# Nanobody substitutions against a Clostridium nucleotide pyrophosphohydrolase

The target is a nucleotide pyrophosphohydrolase from Clostridium.

Target sequence: MEQKLEALETAKNYIDNLKEGIDNIYNYISEGKENIALSLIPDFAEGIEWLSQILVLTKDVHKKDLNMDKLNDILNEVVEAIENEDYILVGDLFKYEIYETLDELQQNI

Starting nanobody, numbered sequentially: EVQLVESGGRLVRTGGSLRLSCAASGFTISIFDLGWFRQAPGKEREVVAAISHSGRYTWHADSVKGRFTISRDNAKNTVYLQMNSLKPEDTAVYYCAAKLPPGWRTGDYDYWGQGTQVTVSS

All structures and outcomes described here are computed predictions rather than laboratory measurements.

## Trial 1: His53Phe

What happens when phenylalanine replaces the binder's His53, in CDR2?

Result: His53Phe is computed to be favorable, and this design becomes the parent for the next trial. Histidine hydrogen-bonds to the side chain and backbone of target Glu46 and rests against Trp50. Phenylalanine instead lies against target Glu46, Glu49, Trp50 and Gln53. Broader packing seems to outweigh losing those bonds, along with one from binder Ser30 to target Gln53.

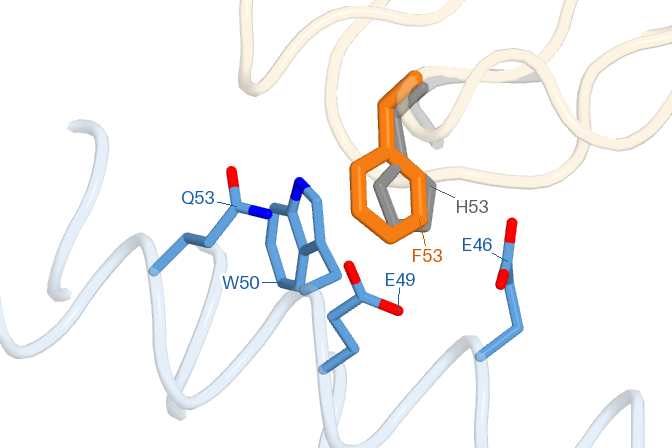
His53Phe, with the old side chain in gray, the new in orange, and target Glu46, Glu49, Trp50 and Gln53 in blue. Each close-up shows one of several predicted models, with close polar atoms joined by dashes; a bond that most other predictions lack is treated as absent in the text.

## Trial 2: Phe53His and Thr106Pro

What if histidine returns, together with Thr106Pro in CDR3?

Result: The pair is computed to be unfavorable, so the parent stays. His53 touches target Glu46 and Trp50 but gives up Glu49 and Gln53. Binder Ser30 regains its hydrogen bond, while binder Arg56 loses its salt bridge to target Glu49. Neither residue at 106 makes a lasting target contact, though proline could still affect the loop.

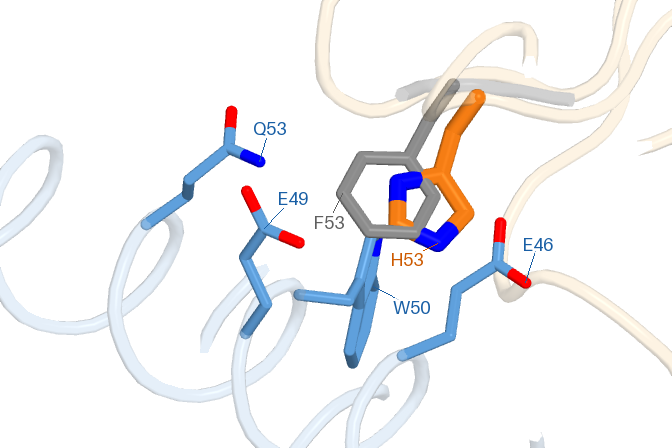
Phe53His beside target Glu46, Glu49, Trp50 and Gln53.

## Trial 3: Pro101Val

How does CDR3 respond to Pro101Val?

Result: The substitution is computed to be roughly neutral and is not kept. Proline contacts target Thr10, Tyr14 and Trp50, whereas valine reaches only Tyr14. A new hydrogen bond from the backbone of binder Leu100 to target Trp50 may offset the loss.

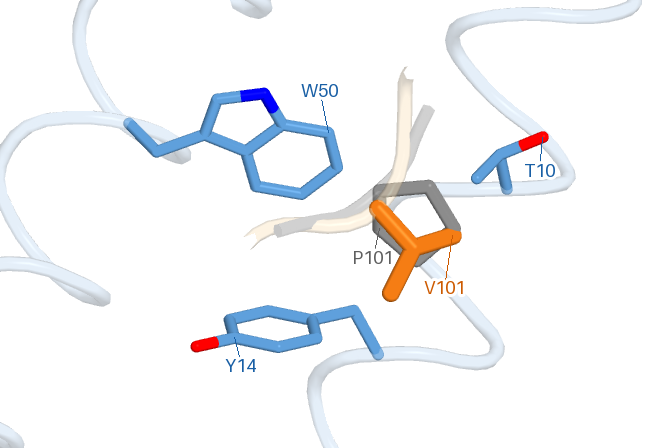
Pro101Val with target Thr10, Tyr14 and Trp50.

## Trial 4: Pro102Leu

What does Pro102Leu do, one position further along CDR3?

Result: It is computed to be strongly unfavorable, and the parent stands. Proline nestles against the aromatic rings of target Tyr14 and Trp50. With leucine, the binder cannot be placed reliably, so its new contacts are unknown.

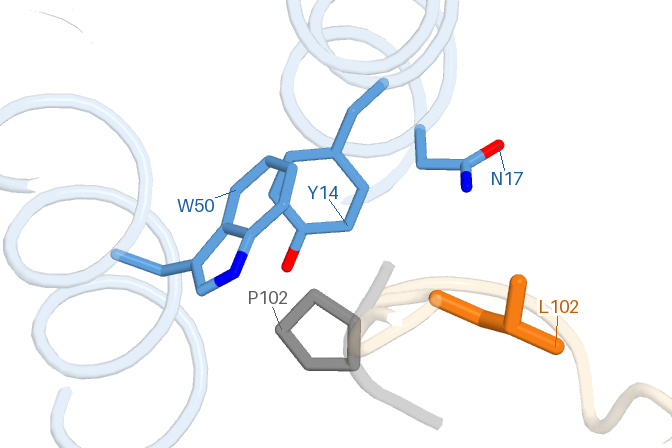
Pro102Leu overlaid on the parent's pose, with target Tyr14, Asn17 and Trp50.

## Trial 5: Pro102Gln

How does the polar substitution Pro102Gln fare?

Result: Glutamine is also computed to be strongly unfavorable and is dropped. No dependable binding arrangement emerges. A flexible amide side chain is probably a poor replacement for a compact ring against target Tyr14 and Trp50.

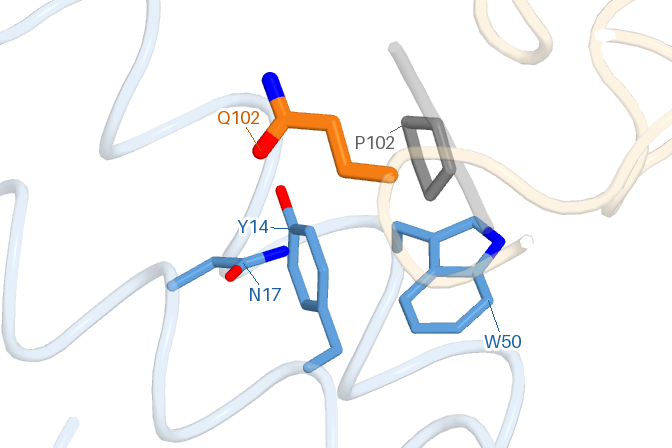
Pro102Gln overlaid on the parent's pose, near target Tyr14, Asn17 and Trp50.

## Trial 6: Pro102Ala

What about a small side chain, with Pro102Ala?

Result: Computed to be strongly unfavorable, this substitution leaves the parent in place. The binder's position is again uncertain. Since alanine is small, excess bulk cannot be the whole explanation. Proline may both fit the target's aromatic rings and hold the loop in shape.

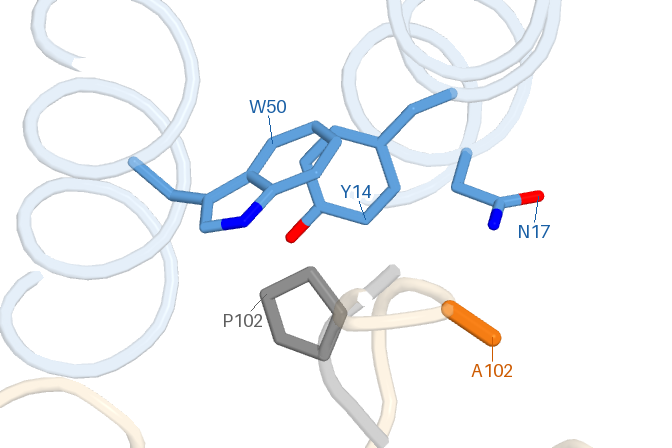
Pro102Ala laid onto the parent's pose, beside target Tyr14, Asn17 and Trp50.

## Trial 7: Ser52Val and Arg56Tyr

What follows from combining Ser52Val and Arg56Tyr in CDR2?

Result: The combination is computed to be unfavorable and is set aside. Position 52 only grazes target Glu46 either way. Arginine forms salt bridges with target Glu46 and Glu49, while uncharged tyrosine finds no stable partner.

The binder shifts, and its Ser54 and Tyr57 lose their contacts with target Glu46. Binder Phe27 and Trp104 now meet target Ala7 and Asp43, respectively, but binder Asp33 approaches the like-charged target Glu46. A poorer charge match is a plausible cause, although neither substitution is tested alone.

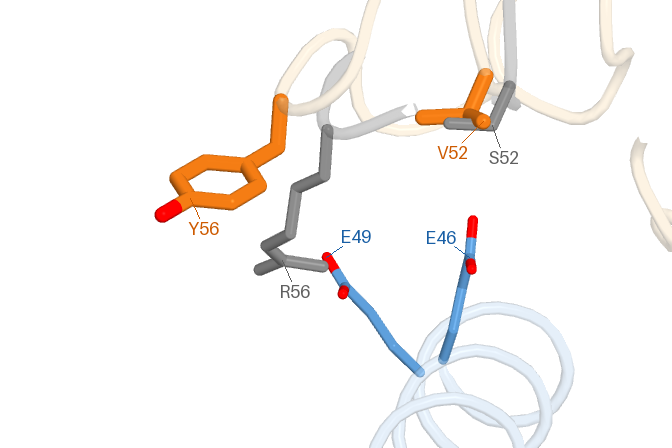
Arg56Tyr and Ser52Val with target Glu46 and Glu49.

## Trial 8: Phe53Arg and Pro102Val

How do Phe53Arg in CDR2 and Pro102Val in CDR3 act together?

Result: They are computed to be strongly unfavorable, and neither is kept. Both original rings lie against target Trp50, and the variant has no trustworthy placement. Losing Pro102 could be enough, given the earlier trials, so arginine's own effect is unclear.

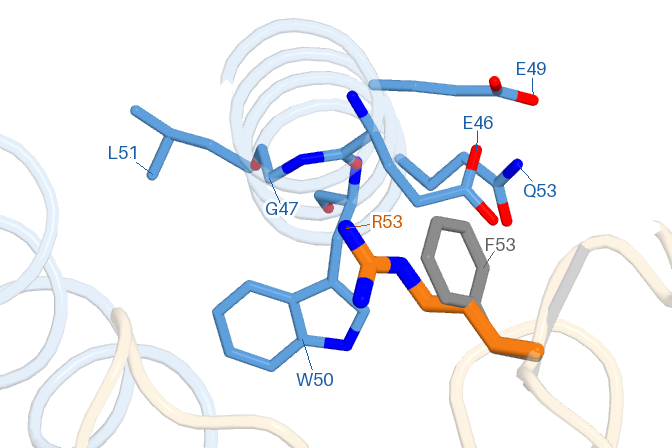
Phe53Arg overlaid on the parent's pose, among target residues including Glu46, Glu49, Trp50 and Gln53.

## Trial 9: Gly26His and Ile31Val

What do Gly26His and Ile31Val change in CDR1?

Result: This pair is computed to be favorable and gives the new parent. Valine preserves isoleucine's backbone hydrogen bond to target Trp50 and its contact with Ile54, and adds target Gln53 and Leu57. Position 26 still only brushes target Gln3, which gains a backbone hydrogen bond with binder framework residue Val2. The shorter side chain at 31 may seat the loop more closely, but the two effects cannot be separated.

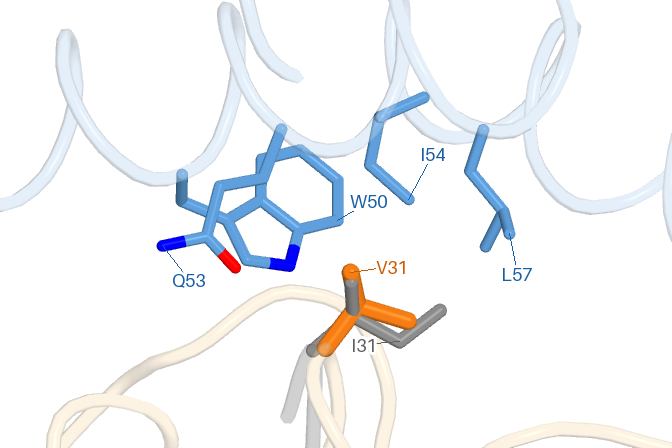
Ile31Val with target Trp50, Gln53, Ile54 and Leu57.

## Trial 10: Leu100Phe and Pro102Met

What happens with larger CDR3 side chains, through Leu100Phe and Pro102Met?

Result: Together they are computed to be unfavorable, so the parent is unchanged. Phenylalanine retains leucine's contacts with target Ala7 and Trp50 and adds Thr10, which binder Pro101 releases. Methionine trades proline's aromatic packing for a backbone hydrogen bond to target Asn17. Binder Val31 gains packing against target Trp50, and binder Trp104 against target Gly21 and Asp43, but these additions apparently do not compensate.

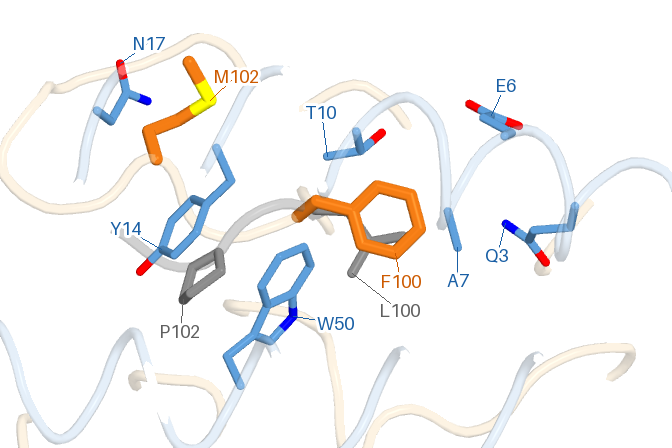
Leu100Phe and Pro102Met among target residues including Ala7, Thr10, Tyr14, Asn17 and Trp50.

## Trial 11: Pro101Val

How does Pro101Val fare in a parent carrying His26 and Val31?

Result: This time it is computed to be favorable and is carried forward. Valine again keeps target Tyr14 while releasing Thr10 and Trp50. Binder Leu100 gains the backbone hydrogen bond to target Trp50 and now also picks up Thr10. That extra packing may explain the difference from trial 3: a substitution's value can depend on the rest of the binder.

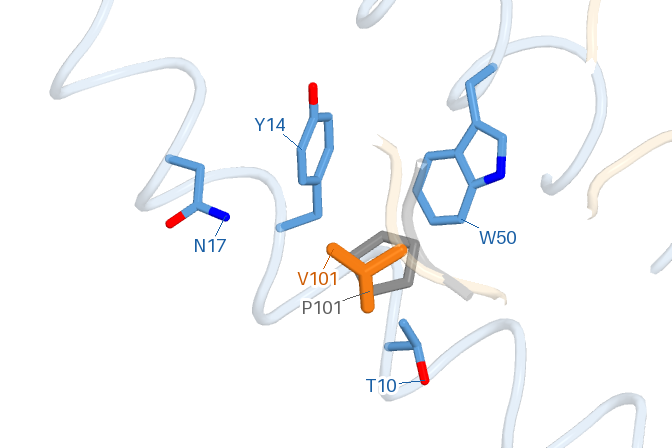
Pro101Val beside target Thr10, Tyr14, Asn17 and Trp50.

## Trial 12: Phe53His and Val101Pro

What if Phe53His and Val101Pro restore two starting residues?

Result: The reversal is computed to be strongly unfavorable and is discarded. His53 recovers its hydrogen bonds to target Glu46 but loses the packing on Glu49 and Gln53. Pro101 regains target Thr10, and binder Ser30 bonds to target Gln53 again, while binder Tyr111 loses its hydrogen bond to target Glu6. The outcome agrees with the separate benefits predicted for Phe53 and Val101.

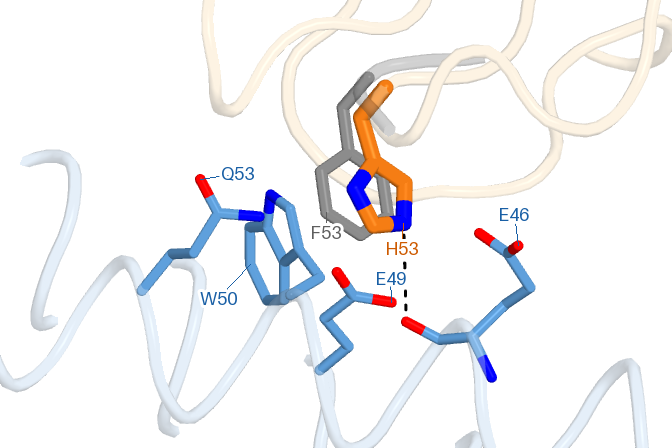
Phe53His with target Glu46, Glu49, Trp50 and Gln53.

## Trial 13: Thr28Trp and Pro102Phe

What comes of adding aromatic rings, with Thr28Trp in CDR1 and Pro102Phe in CDR3?

Result: The change is computed to be strongly unfavorable, and the parent remains. Threonine touches target Leu57, and proline touches target Tyr14 and Trp50, but the variant's contacts cannot be read with confidence. Because Pro102 is removed, this says little about tryptophan alone.

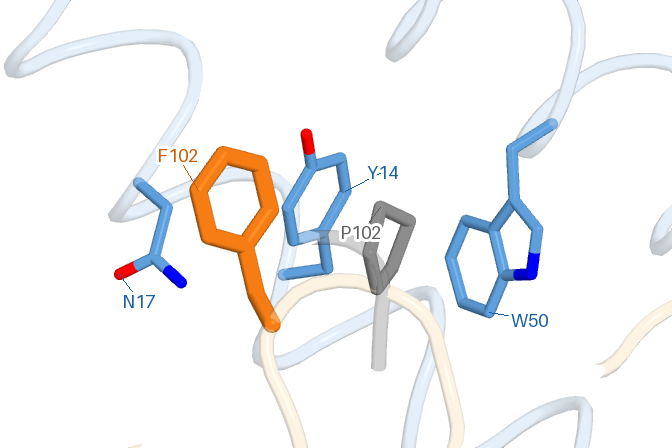
Pro102Phe laid onto the parent's pose, with target Tyr14, Asn17 and Trp50.

## Trial 14: Tyr57Gly and Trp104Tyr

How does the design respond to Tyr57Gly in CDR2 and Trp104Tyr in CDR3?

Result: The pair is computed to be favorable, and both substitutions enter the parent. Glycine gives up tyrosine's packing against target Glu46, and position 104 has no persistent target contact before or after. The contacts do not explain this gain.

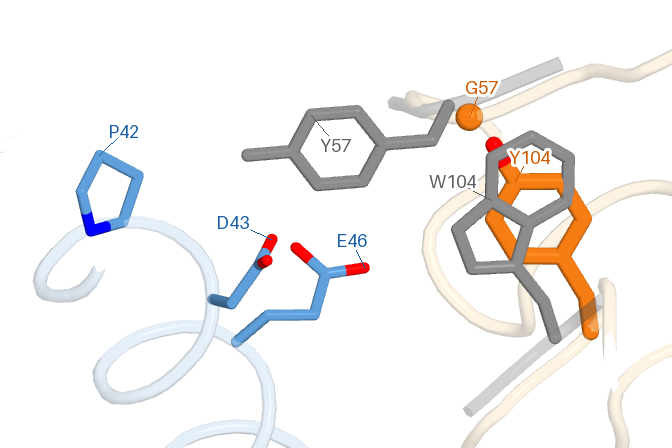
Tyr57Gly and Trp104Tyr with target Pro42, Asp43 and Glu46.

## Trial 15: Phe53Lys

What does Phe53Lys do by putting a positive charge near the target's glutamates?

Result: Lysine is computed to be strongly unfavorable, so phenylalanine stays. The ring spanning target Glu46, Glu49, Trp50 and Gln53 is gone, and no reliable complex is predicted. Despite the nearby acids, this position seems to need a broad nonpolar face.

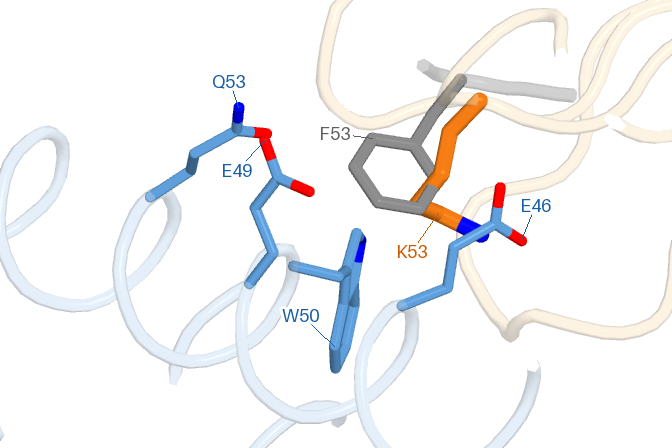
Phe53Lys overlaid on the parent's pose, with target Glu46, Glu49, Trp50 and Gln53.

## Trial 16: Pro102Ile

How does a beta-branched side chain fare, with Pro102Ile?

Result: Isoleucine is computed to be strongly unfavorable and is not adopted. The binder's placement becomes uncertain, suggesting that hydrophobicity alone cannot reproduce proline's fit against target Tyr14 and Trp50.

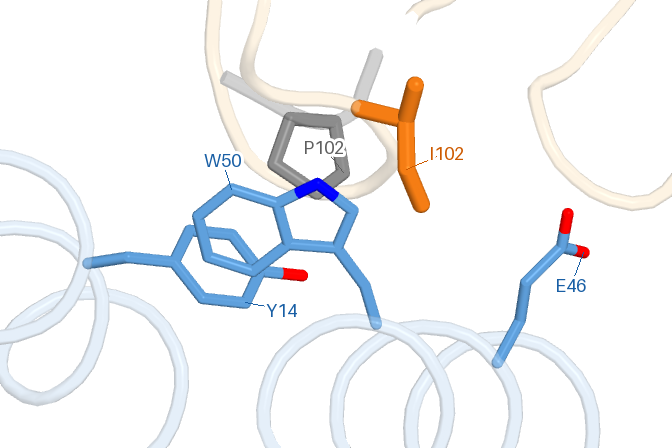
Pro102Ile laid onto the parent's pose, near target Tyr14, Glu46 and Trp50.

## Trial 17: Leu100Phe

What does Leu100Phe do on its own?

Result: It is computed to be unfavorable, and leucine is retained. Phenylalanine keeps the contacts with target Ala7, Thr10 and Trp50, including the backbone hydrogen bond, and adds Ile54. However, binder Val2 and Tyr111 lose hydrogen bonds to target Gln3 and Glu6, respectively, and binder Phe27 leaves target Lys4. The larger ring may gain local packing by disturbing the interface's edge.

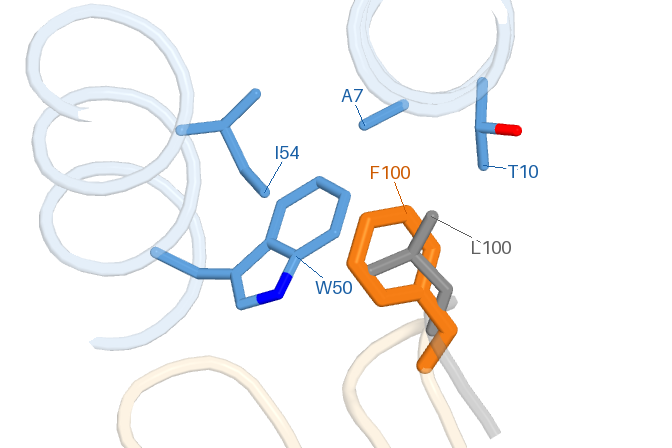
Leu100Phe with target Ala7, Thr10, Trp50 and Ile54.

## The final design

The best design comes from trial 14 and carries Gly26His, Ile31Val, His53Phe, Tyr57Gly, Pro101Val and Trp104Tyr. Relative to the start, this set is computed to be strongly favorable, with a confidently predicted interface.

Final sequence: EVQLVESGGRLVRTGGSLRLSCAASHFTISVFDLGWFRQAPGKEREVVAAISFSGRGTWHADSVKGRFTISRDNAKNTVYLQMNSLKPEDTAVYYCAAKLVPGYRTGDYDYWGQGTQVTVSS

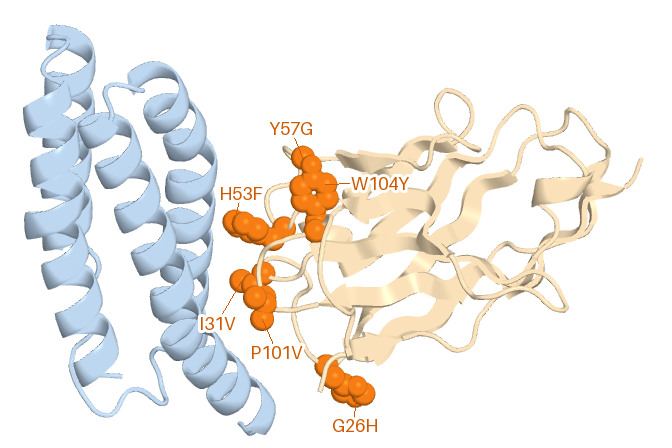
The final complex, with the target in pale blue, the binder in pale orange, and side chains that differ from the start as orange spheres.

## What this target wants from a binder

The predictions favor nonpolar side chains surrounding target Trp50 on a helical surface. On the binder, that means phenylalanine at 53, leucine at 100 and, most consistently, proline at 102. Valine suits 31, where it arrives alongside His26, and valine at 101 helps once those CDR1 substitutions are present. The backbones of binder Val31 and Leu100 also hydrogen-bond to target Trp50.

Around this core, the favored design pairs binder Arg56 with target Glu46 and Glu49, and binder Ser54 with target Glu46. Binder Val2, Phe27 and Tyr111 hold the target's Gln3, Lys4 and Glu6 region, while binder Thr28 meets target Leu57.

The predictions argue against replacing binder Pro102, putting histidine or a positive charge at 53, or enlarging Leu100 to phenylalanine, and more tentatively against removing Arg56.